Side-chain preferences of a nanobody against an N-acetyltransferase domain-containing protein

The starting design is a nanobody (VHH) that rests all three of its CDR loops on a surface formed largely by the β-strands of its target, an N-acetyltransferase domain-containing protein. All structures and binding changes described here are computed, not measured at the bench.

Target sequence: MTEYKDSLAESFKAGVTTVRNDKFHRYELHVDGELAVISQFLDKPGHIDFIHTETKPQFNGQGLAKVLAHFALDDVVASGKRIIPHCPYIAAYLKKHEGYEQDVDWPAEMPVGEPDNE

Starting nanobody: QVQLQESGGGLVQPGGSLRLSCAASGSISGIFGMGWYRQDPGKGRELVALIYRADVTEYAGSVKGRFTISRDNAKNTVYLEMSSLKPEDTAVYYCNALRNGILSPPQDFWGQGTQVTVSS

Predicted starting complex, target first:
């Protein structure tokens, strides 16, 4: 309920649209047609691996990245894929917002295999 | 524009090692991923290894366990450590950079290629 109301209020802001751009491997938020926030991903078998989130400086501090994160994570779950939050922003968002716990595969904290460590 | 300068190719015996380097310069702030593809004469380029933001890596199955990609962000340089080299690793290796950022539309950039030859 609370998350639902917050999402609705944020998407109700005038001129805000969110979209998945598969050609550019990112989710996008536009304000009055201007690209304001991106969340970049790698499309893996069974997973969407979020690797970077970026807001244009003139749009900082307006809660726009939070709006995009909500849209993007819902879209991934609706597509039947799991979330890998390599992106620090998405990781922090997931720690603060409930509802995705069963859809997330957290990155390993230990070194991965010999090629990655050597 | 992004310029890519490759180095480190050469002739090596089977079982040997080489280290490739690729330094990026120019409009590099939006680089999303960097790494190498390789090409045999008359064939298309195949992925060897890429390193993305957040140090996420991707390897071709044929090189997994033998090659390691890494990055030095201070030098805007990626390295490919190649070990246990086999004759089938012989190819021209091309550095690739993928630019994808909020200020730049997605674009691929390619180096001139460096020859790796594994032969006795």

Residues are numbered sequentially along each chain, not by an antibody scheme. Phe32 of CDR1 and Tyr52 of CDR2 lie against target Leu42 and Ile51. Also in CDR2, Arg53 hydrogen-bonds to target Gln40 and His52, while Ala54 and Val56 meet target His86. In CDR3, Asn100 hydrogen-bonds to target Arg26, Gln40 and the Phe24 backbone, and the backbone of Gly101 bonds to the same arginine. Binder Ile102 spreads over target residues 35 to 38 and 54 to 56, and binder Pro106 touches target Phe24.

The first variant, Gly101Ser, is predicted to improve binding. The backbone hydrogen bond to target Arg26 is unchanged, so the contacts do not explain the gain, although serine may make the loop less flexible. This variant becomes the running best.

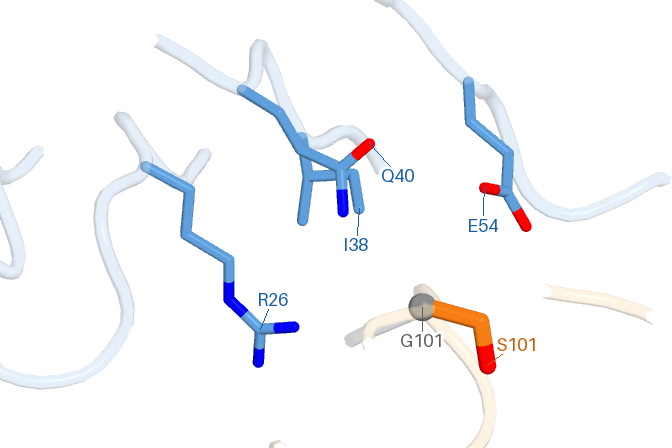
Gly101Ser, with the old residue in gray, the new one in orange and target Arg26, Ile38, Gln40 and Glu54 in blue. In every panel, a dashed line is a polar contact in that particular model; a bond that most other predictions lack is treated as absent in the text.

Tyr52Trp/Ser104Arg underperforms by a wide margin in silico. Tryptophan covers target Leu42 and Ile51 as tyrosine did, while position 104 in CDR3 goes from grazing target Arg26 to having no lasting contact. The larger ring or the added charge could be responsible, but the two cannot be separated.

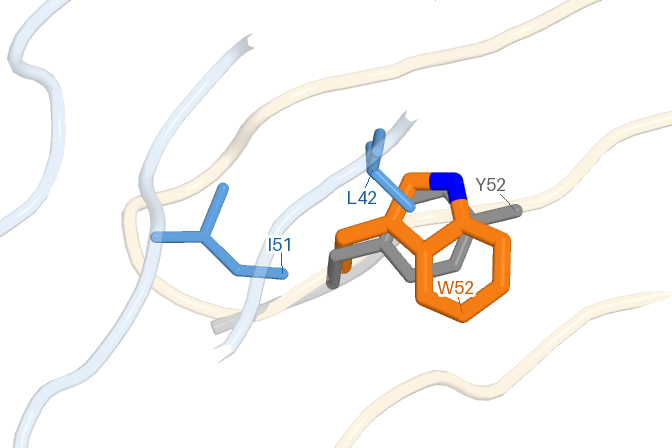
Tyr52Trp beside target Leu42 and Ile51.

Ala54Asn leaves predicted binding about the same. Packing against target His86 gives way to hydrogen bonds with the backbone of target Ile51 and His86, and binder Tyr52 loses touch with Ile51. Gains and losses may cancel, and alanine stays.

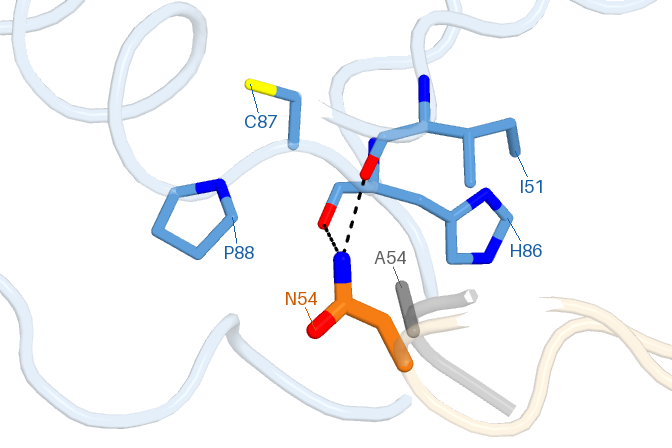
Ala54Asn near target Ile51, His86, Cys87 and Pro88.

With Ser101Thr, predicted binding is weaker. The backbone still bonds to target Arg26, so no lost contact accounts for the result. The branched side chain may fit this part of the loop less comfortably.

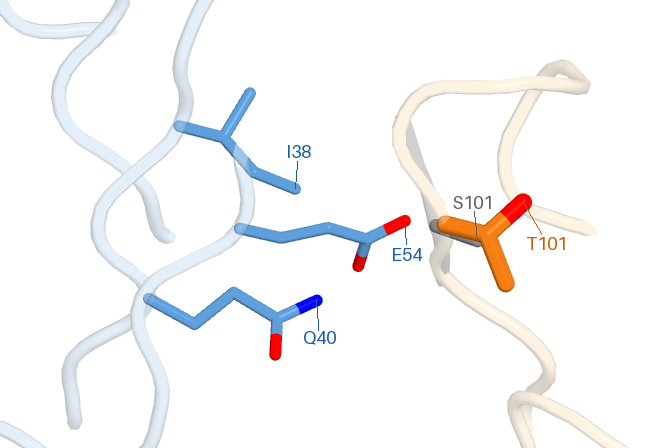
Ser101Thr with target Ile38, Gln40 and Glu54.

Tyr52Trp/Ile102Lys is computed to be highly unfavorable. The nanobody can no longer be placed reliably, so its new contacts are unknown. Lysine would bring a charge onto the partly nonpolar patch that isoleucine covered, but Tyr52Trp has now appeared in two poor variants and may contribute.

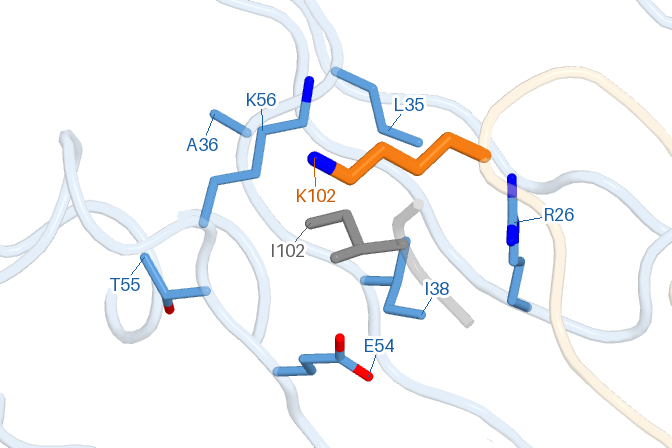
Ile102Lys, with the variant laid onto the earlier design's pose, near target Leu35, Ile38, Glu54 and Lys56.

Ser101Lys is predicted to impair binding severely. Where serine supported a backbone bond to target Arg26, lysine leaves no dependable binding arrangement. Together with the threonine result, this suggests limited room at position 101.

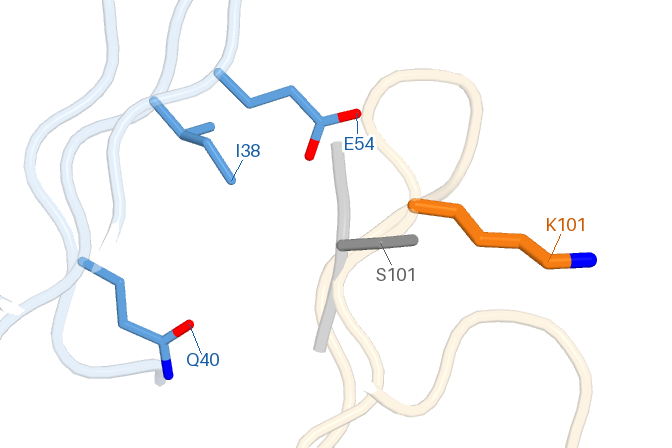
Ser101Lys alongside target Ile38, Gln40 and Glu54.

Asn100Tyr underperforms the running best in silico. The ring lies against target Gln40 and Ile51 but makes none of the asparagine's hydrogen bonds. The nanobody shifts, so that its Tyr52 gains bonds to target Asp49 and His86 while its Phe32, Arg53 and Ala54 lose packing. The new contacts apparently do not compensate for the old polar network.

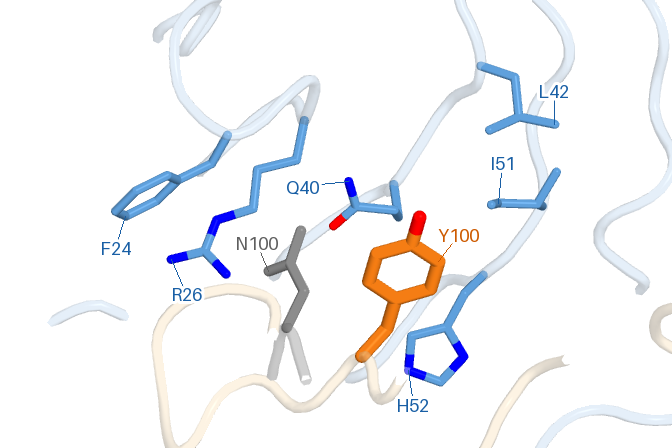
Asn100Tyr among target Phe24, Arg26, Gln40 and Ile51.

Predicted binding is much weaker for Arg53Ile/Leu98Pro. Position 53 still touches target His52, and position 98 in CDR3 has no stable target contact before or after. Elsewhere, binder Ser101 loses its bond to target Arg26, and binder Phe32 and Ala54 lose packing, though Asn100 gains some against target Gln40. Proline may distort CDR3, but its effect is not isolated.

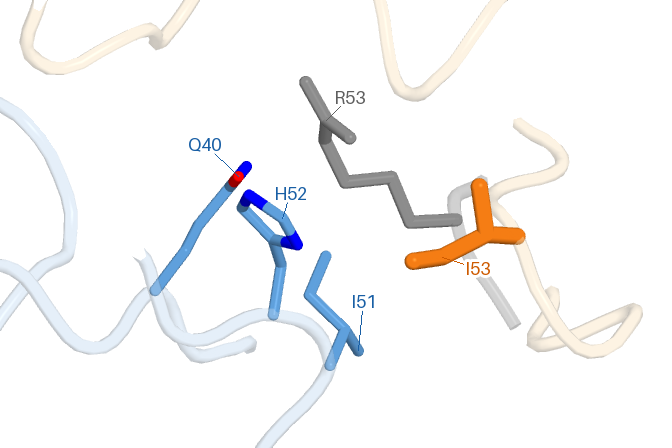
Arg53Ile next to target Gln40, Ile51 and His52.

Asn100Arg/Ile102Phe is computed to be strongly unfavorable. No trustworthy arrangement of the complex emerges. Both swaps enlarge central CDR3 residues, and could disturb the hydrogen bonds around target Gln40, the fit around target Ile38, or both.

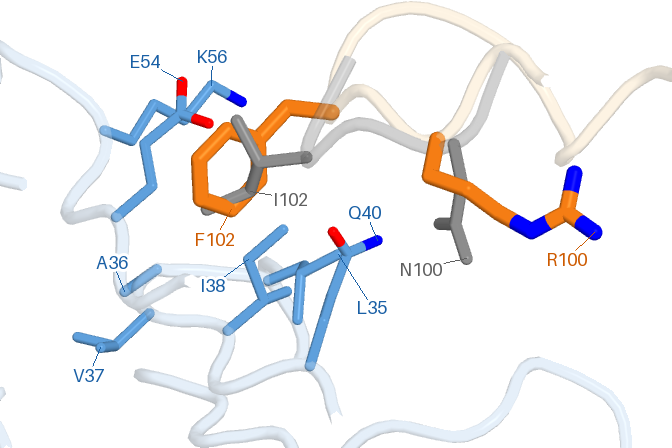
Asn100Arg/Ile102Phe with target Leu35, Ile38, Gln40, Glu54 and Lys56.

Ala54Leu/Ser101Gln greatly underperforms in silico. Its placement is too uncertain for contacts to be read. Small residues facing target His86 and Arg26 have both become larger, so crowding at either site is plausible.

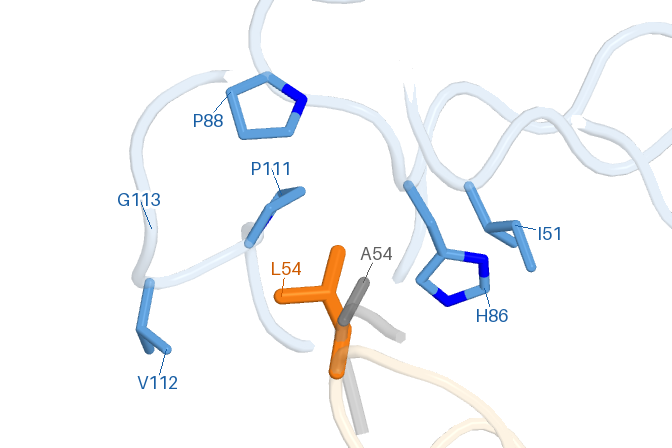
Ala54Leu near target Ile51, His86, Pro88 and Val112.

For Gly33Ser/Ile102Val, predicted binding is stronger. Valine gives up target Ala36 and Thr55, keeps the rest of the patch and adds a backbone hydrogen bond to target Glu54. Ser33 in CDR1 makes no persistent contact, but binder Phe32 now reaches target His25, and binder Arg53 recovers the bond to target Gln40 and the contact with Ile51 that it had at the start. The shorter valine may let the backbone approach the target strand, or serine may steady the loops. Both swaps are carried forward.

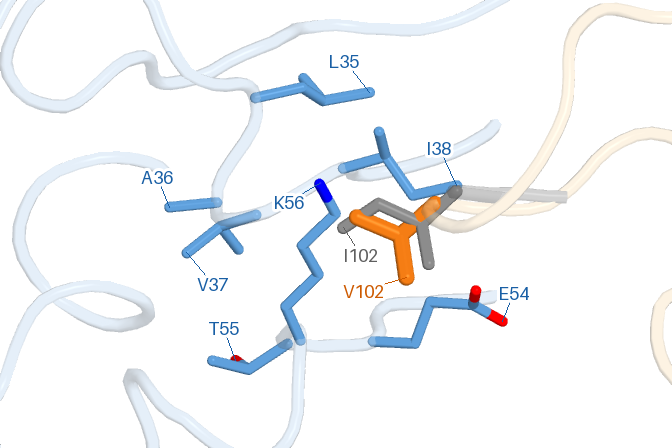
Ile102Val against target Leu35, Val37, Ile38, Glu54 and Lys56.

Arg99Leu/Leu103Tyr outperforms the running best in silico. Both swaps lie in CDR3, where position 99 has no lasting target contact in either form and tyrosine takes over leucine's contact with target Lys56. Binder Pro105 settles against target Phe24, while binder Val102 leaves target Leu35. An aromatic face can suit a lysine side chain, but a small loop adjustment could equally explain the gain. The pair joins the running best.

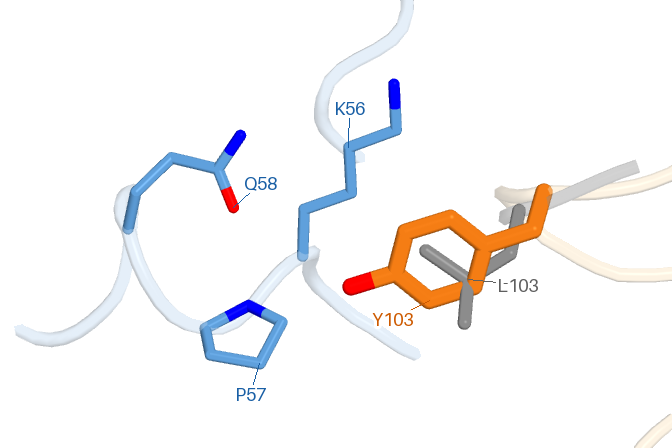
Leu103Tyr beside target Lys56, Pro57 and Gln58.

Asn100Ile is predicted to impair binding. Isoleucine merely leans on target Gln40, forfeiting the hydrogen bonds to that residue, Phe24 and Arg26. Binder Phe32 gains target His52, but binder Arg53 loses its bond to target Gln40, its contact with Ile51 and a salt bridge to Glu54. As with tyrosine, packing seems a poor substitute for polar bonds here.

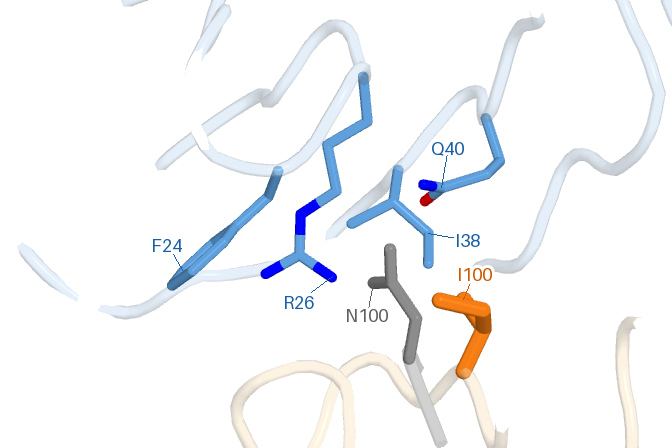
Asn100Ile among target Phe24, Arg26, Ile38 and Gln40.

Val56Ala makes predicted binding far weaker. Valine sat against target Leu42 and His86, whereas alanine only brushes Leu42, and the salt bridge from binder Arg53 to target Glu54 disappears. So large an effect from so small a truncation suggests that valine's nonpolar bulk helps to seat CDR2.

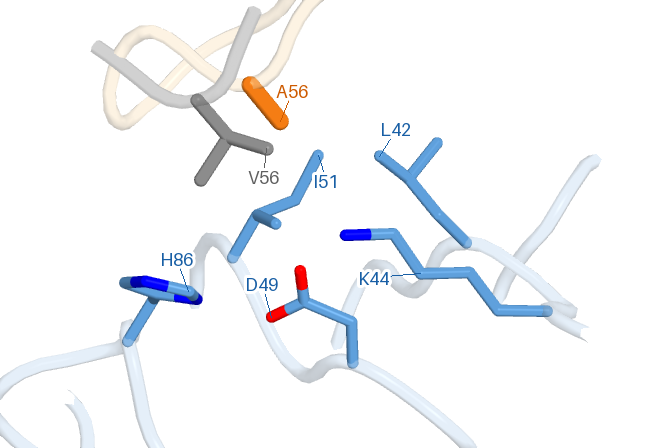
Val56Ala with target Leu42, Lys44, Asp49, Ile51 and His86.

Val56His/Val102Tyr is computed to be very unfavorable. Histidine hydrogen-bonds to target His86 but leaves Leu42, and tyrosine at 102 forms bonds with target Arg26 and Glu54. Binder Tyr103 bonds to target Lys56, and binder Glu58 pairs with target Lys44 while approaching the like-charged Asp49. Meanwhile, binder Arg53 and Ala54 lose contacts. The added polar interactions may not repay the disturbed packing and charge repulsion.

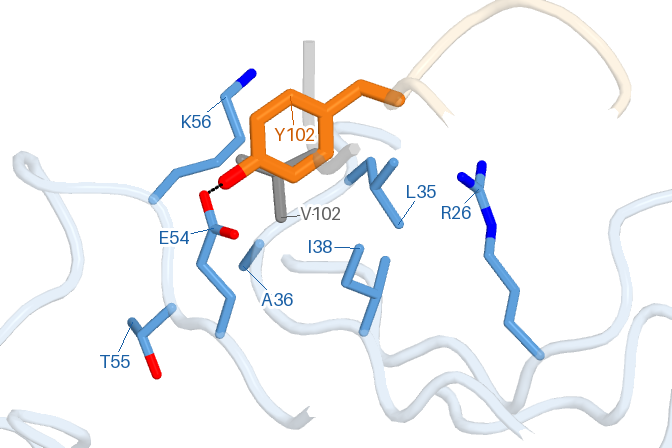
Val102Tyr near target Arg26, Leu35, Ile38, Glu54 and Lys56.

Arg53Pro/Val102Ile underperforms in silico. Proline stays against target Ile51 and His52 but cannot supply arginine's hydrogen bonds or salt bridge. Isoleucine regains its broader footprint without the backbone bond to target Glu54, and binder Val56 parts from target Leu42. Either swap could account for the decline.

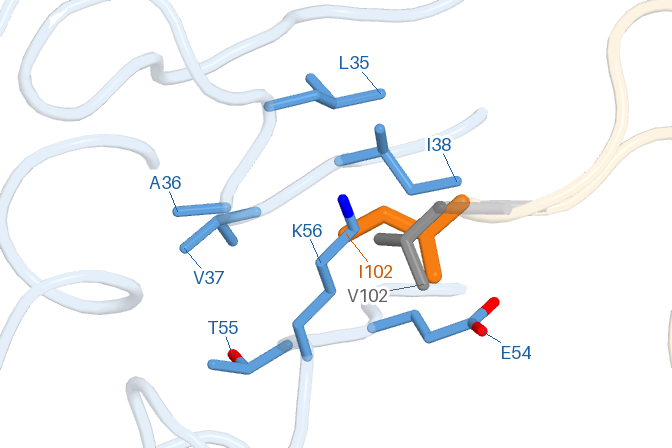
Val102Ile over target Leu35, Ala36, Ile38, Glu54 and Thr55.

Phe32Tyr/Arg53Tyr is computed to be roughly neutral. Tyr32 trades target Leu42 for His25 and hydrogen-bonds to the backbone of target Phe41. Tyr53 retains packing with target Ile51 and His52 but lacks arginine's polar contacts. One swap may offset the other, and neither is kept.

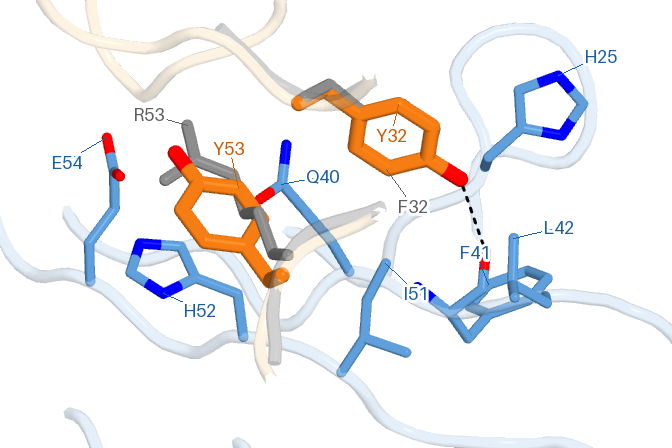
Phe32Tyr/Arg53Tyr with target His25, Gln40, Phe41, Ile51 and His52.

Ser101Gln on its own is predicted to impair binding greatly. The backbone bond to target Arg26 survives and binder Val102 regains target Leu35, but binder Arg53 loses its bond to target His52 and its salt bridge to Glu54. The longer side chain may intrude on space that the arginine uses.

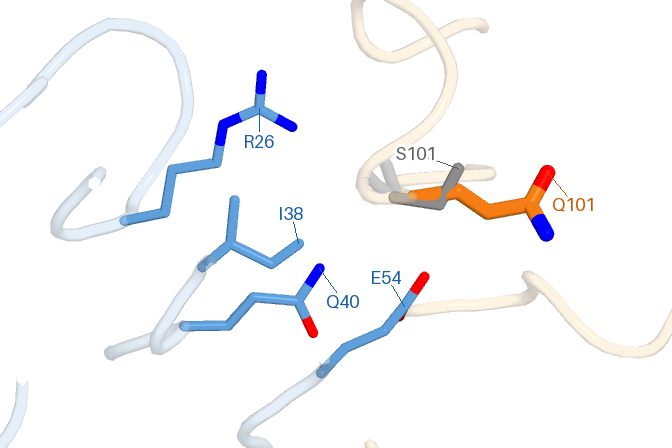
Ser101Gln beside target Arg26, Ile38, Gln40 and Glu54.

The best design overall is Gly33Ser/Arg99Leu/Gly101Ser/Ile102Val/Leu103Tyr. Its interface is modelled with confidence, and its predicted binding is much stronger than that of the starting nanobody.

Final sequence: QVQLQESGGGLVQPGGSLRLSCAASGSISGIFSMGWYRQDPGKGRELVALIYRADVTEYAGSVKGRFTISRDNAKNTVYLEMSSLKPEDTAVYYCNALLNSVYSPPQDFWGQGTQVTVSS

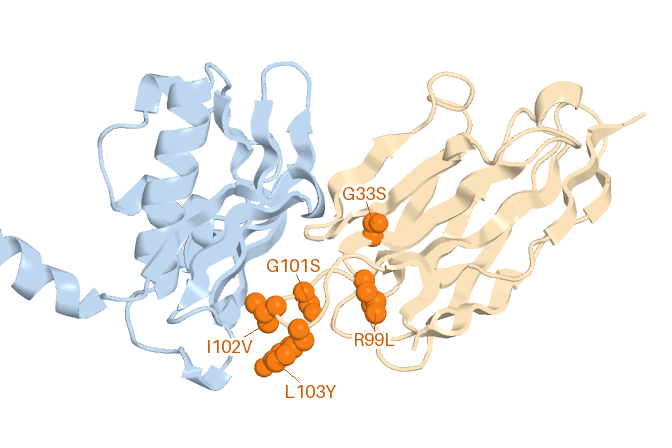
The final complex, with the target in pale blue, the nanobody in pale orange and side chains that differ from the start as orange spheres.

Against this target, the predictions favor a hydrogen-bonded center flanked by compact nonpolar packing. In CDR3, that means asparagine at 100 to engage target Phe24, Arg26 and Gln40, and a small serine at 101. Valine at 102, over target Val37, Ile38 and Glu54, and tyrosine at 103, against target Lys56, are also favored, though each arrived with a partner swap. Around target Leu42, Ile51 and His86, the preferred binder has aromatic rings at 32 and 52, alanine or asparagine at 54, and valine at 56. Binder Arg53 links target Gln40, His52 and Glu54, although tyrosine serves about as well when paired with Tyr32.

The predictions argue against enlarging binder position 101 beyond serine, exchanging the hydrogen bonds of Asn100 for packing, and trimming Val56 to alanine. Tryptophan at 52, proline at 53 or 98, and lysine or aromatic residues at 102 also warrant caution, although the evidence against them comes only from paired swaps.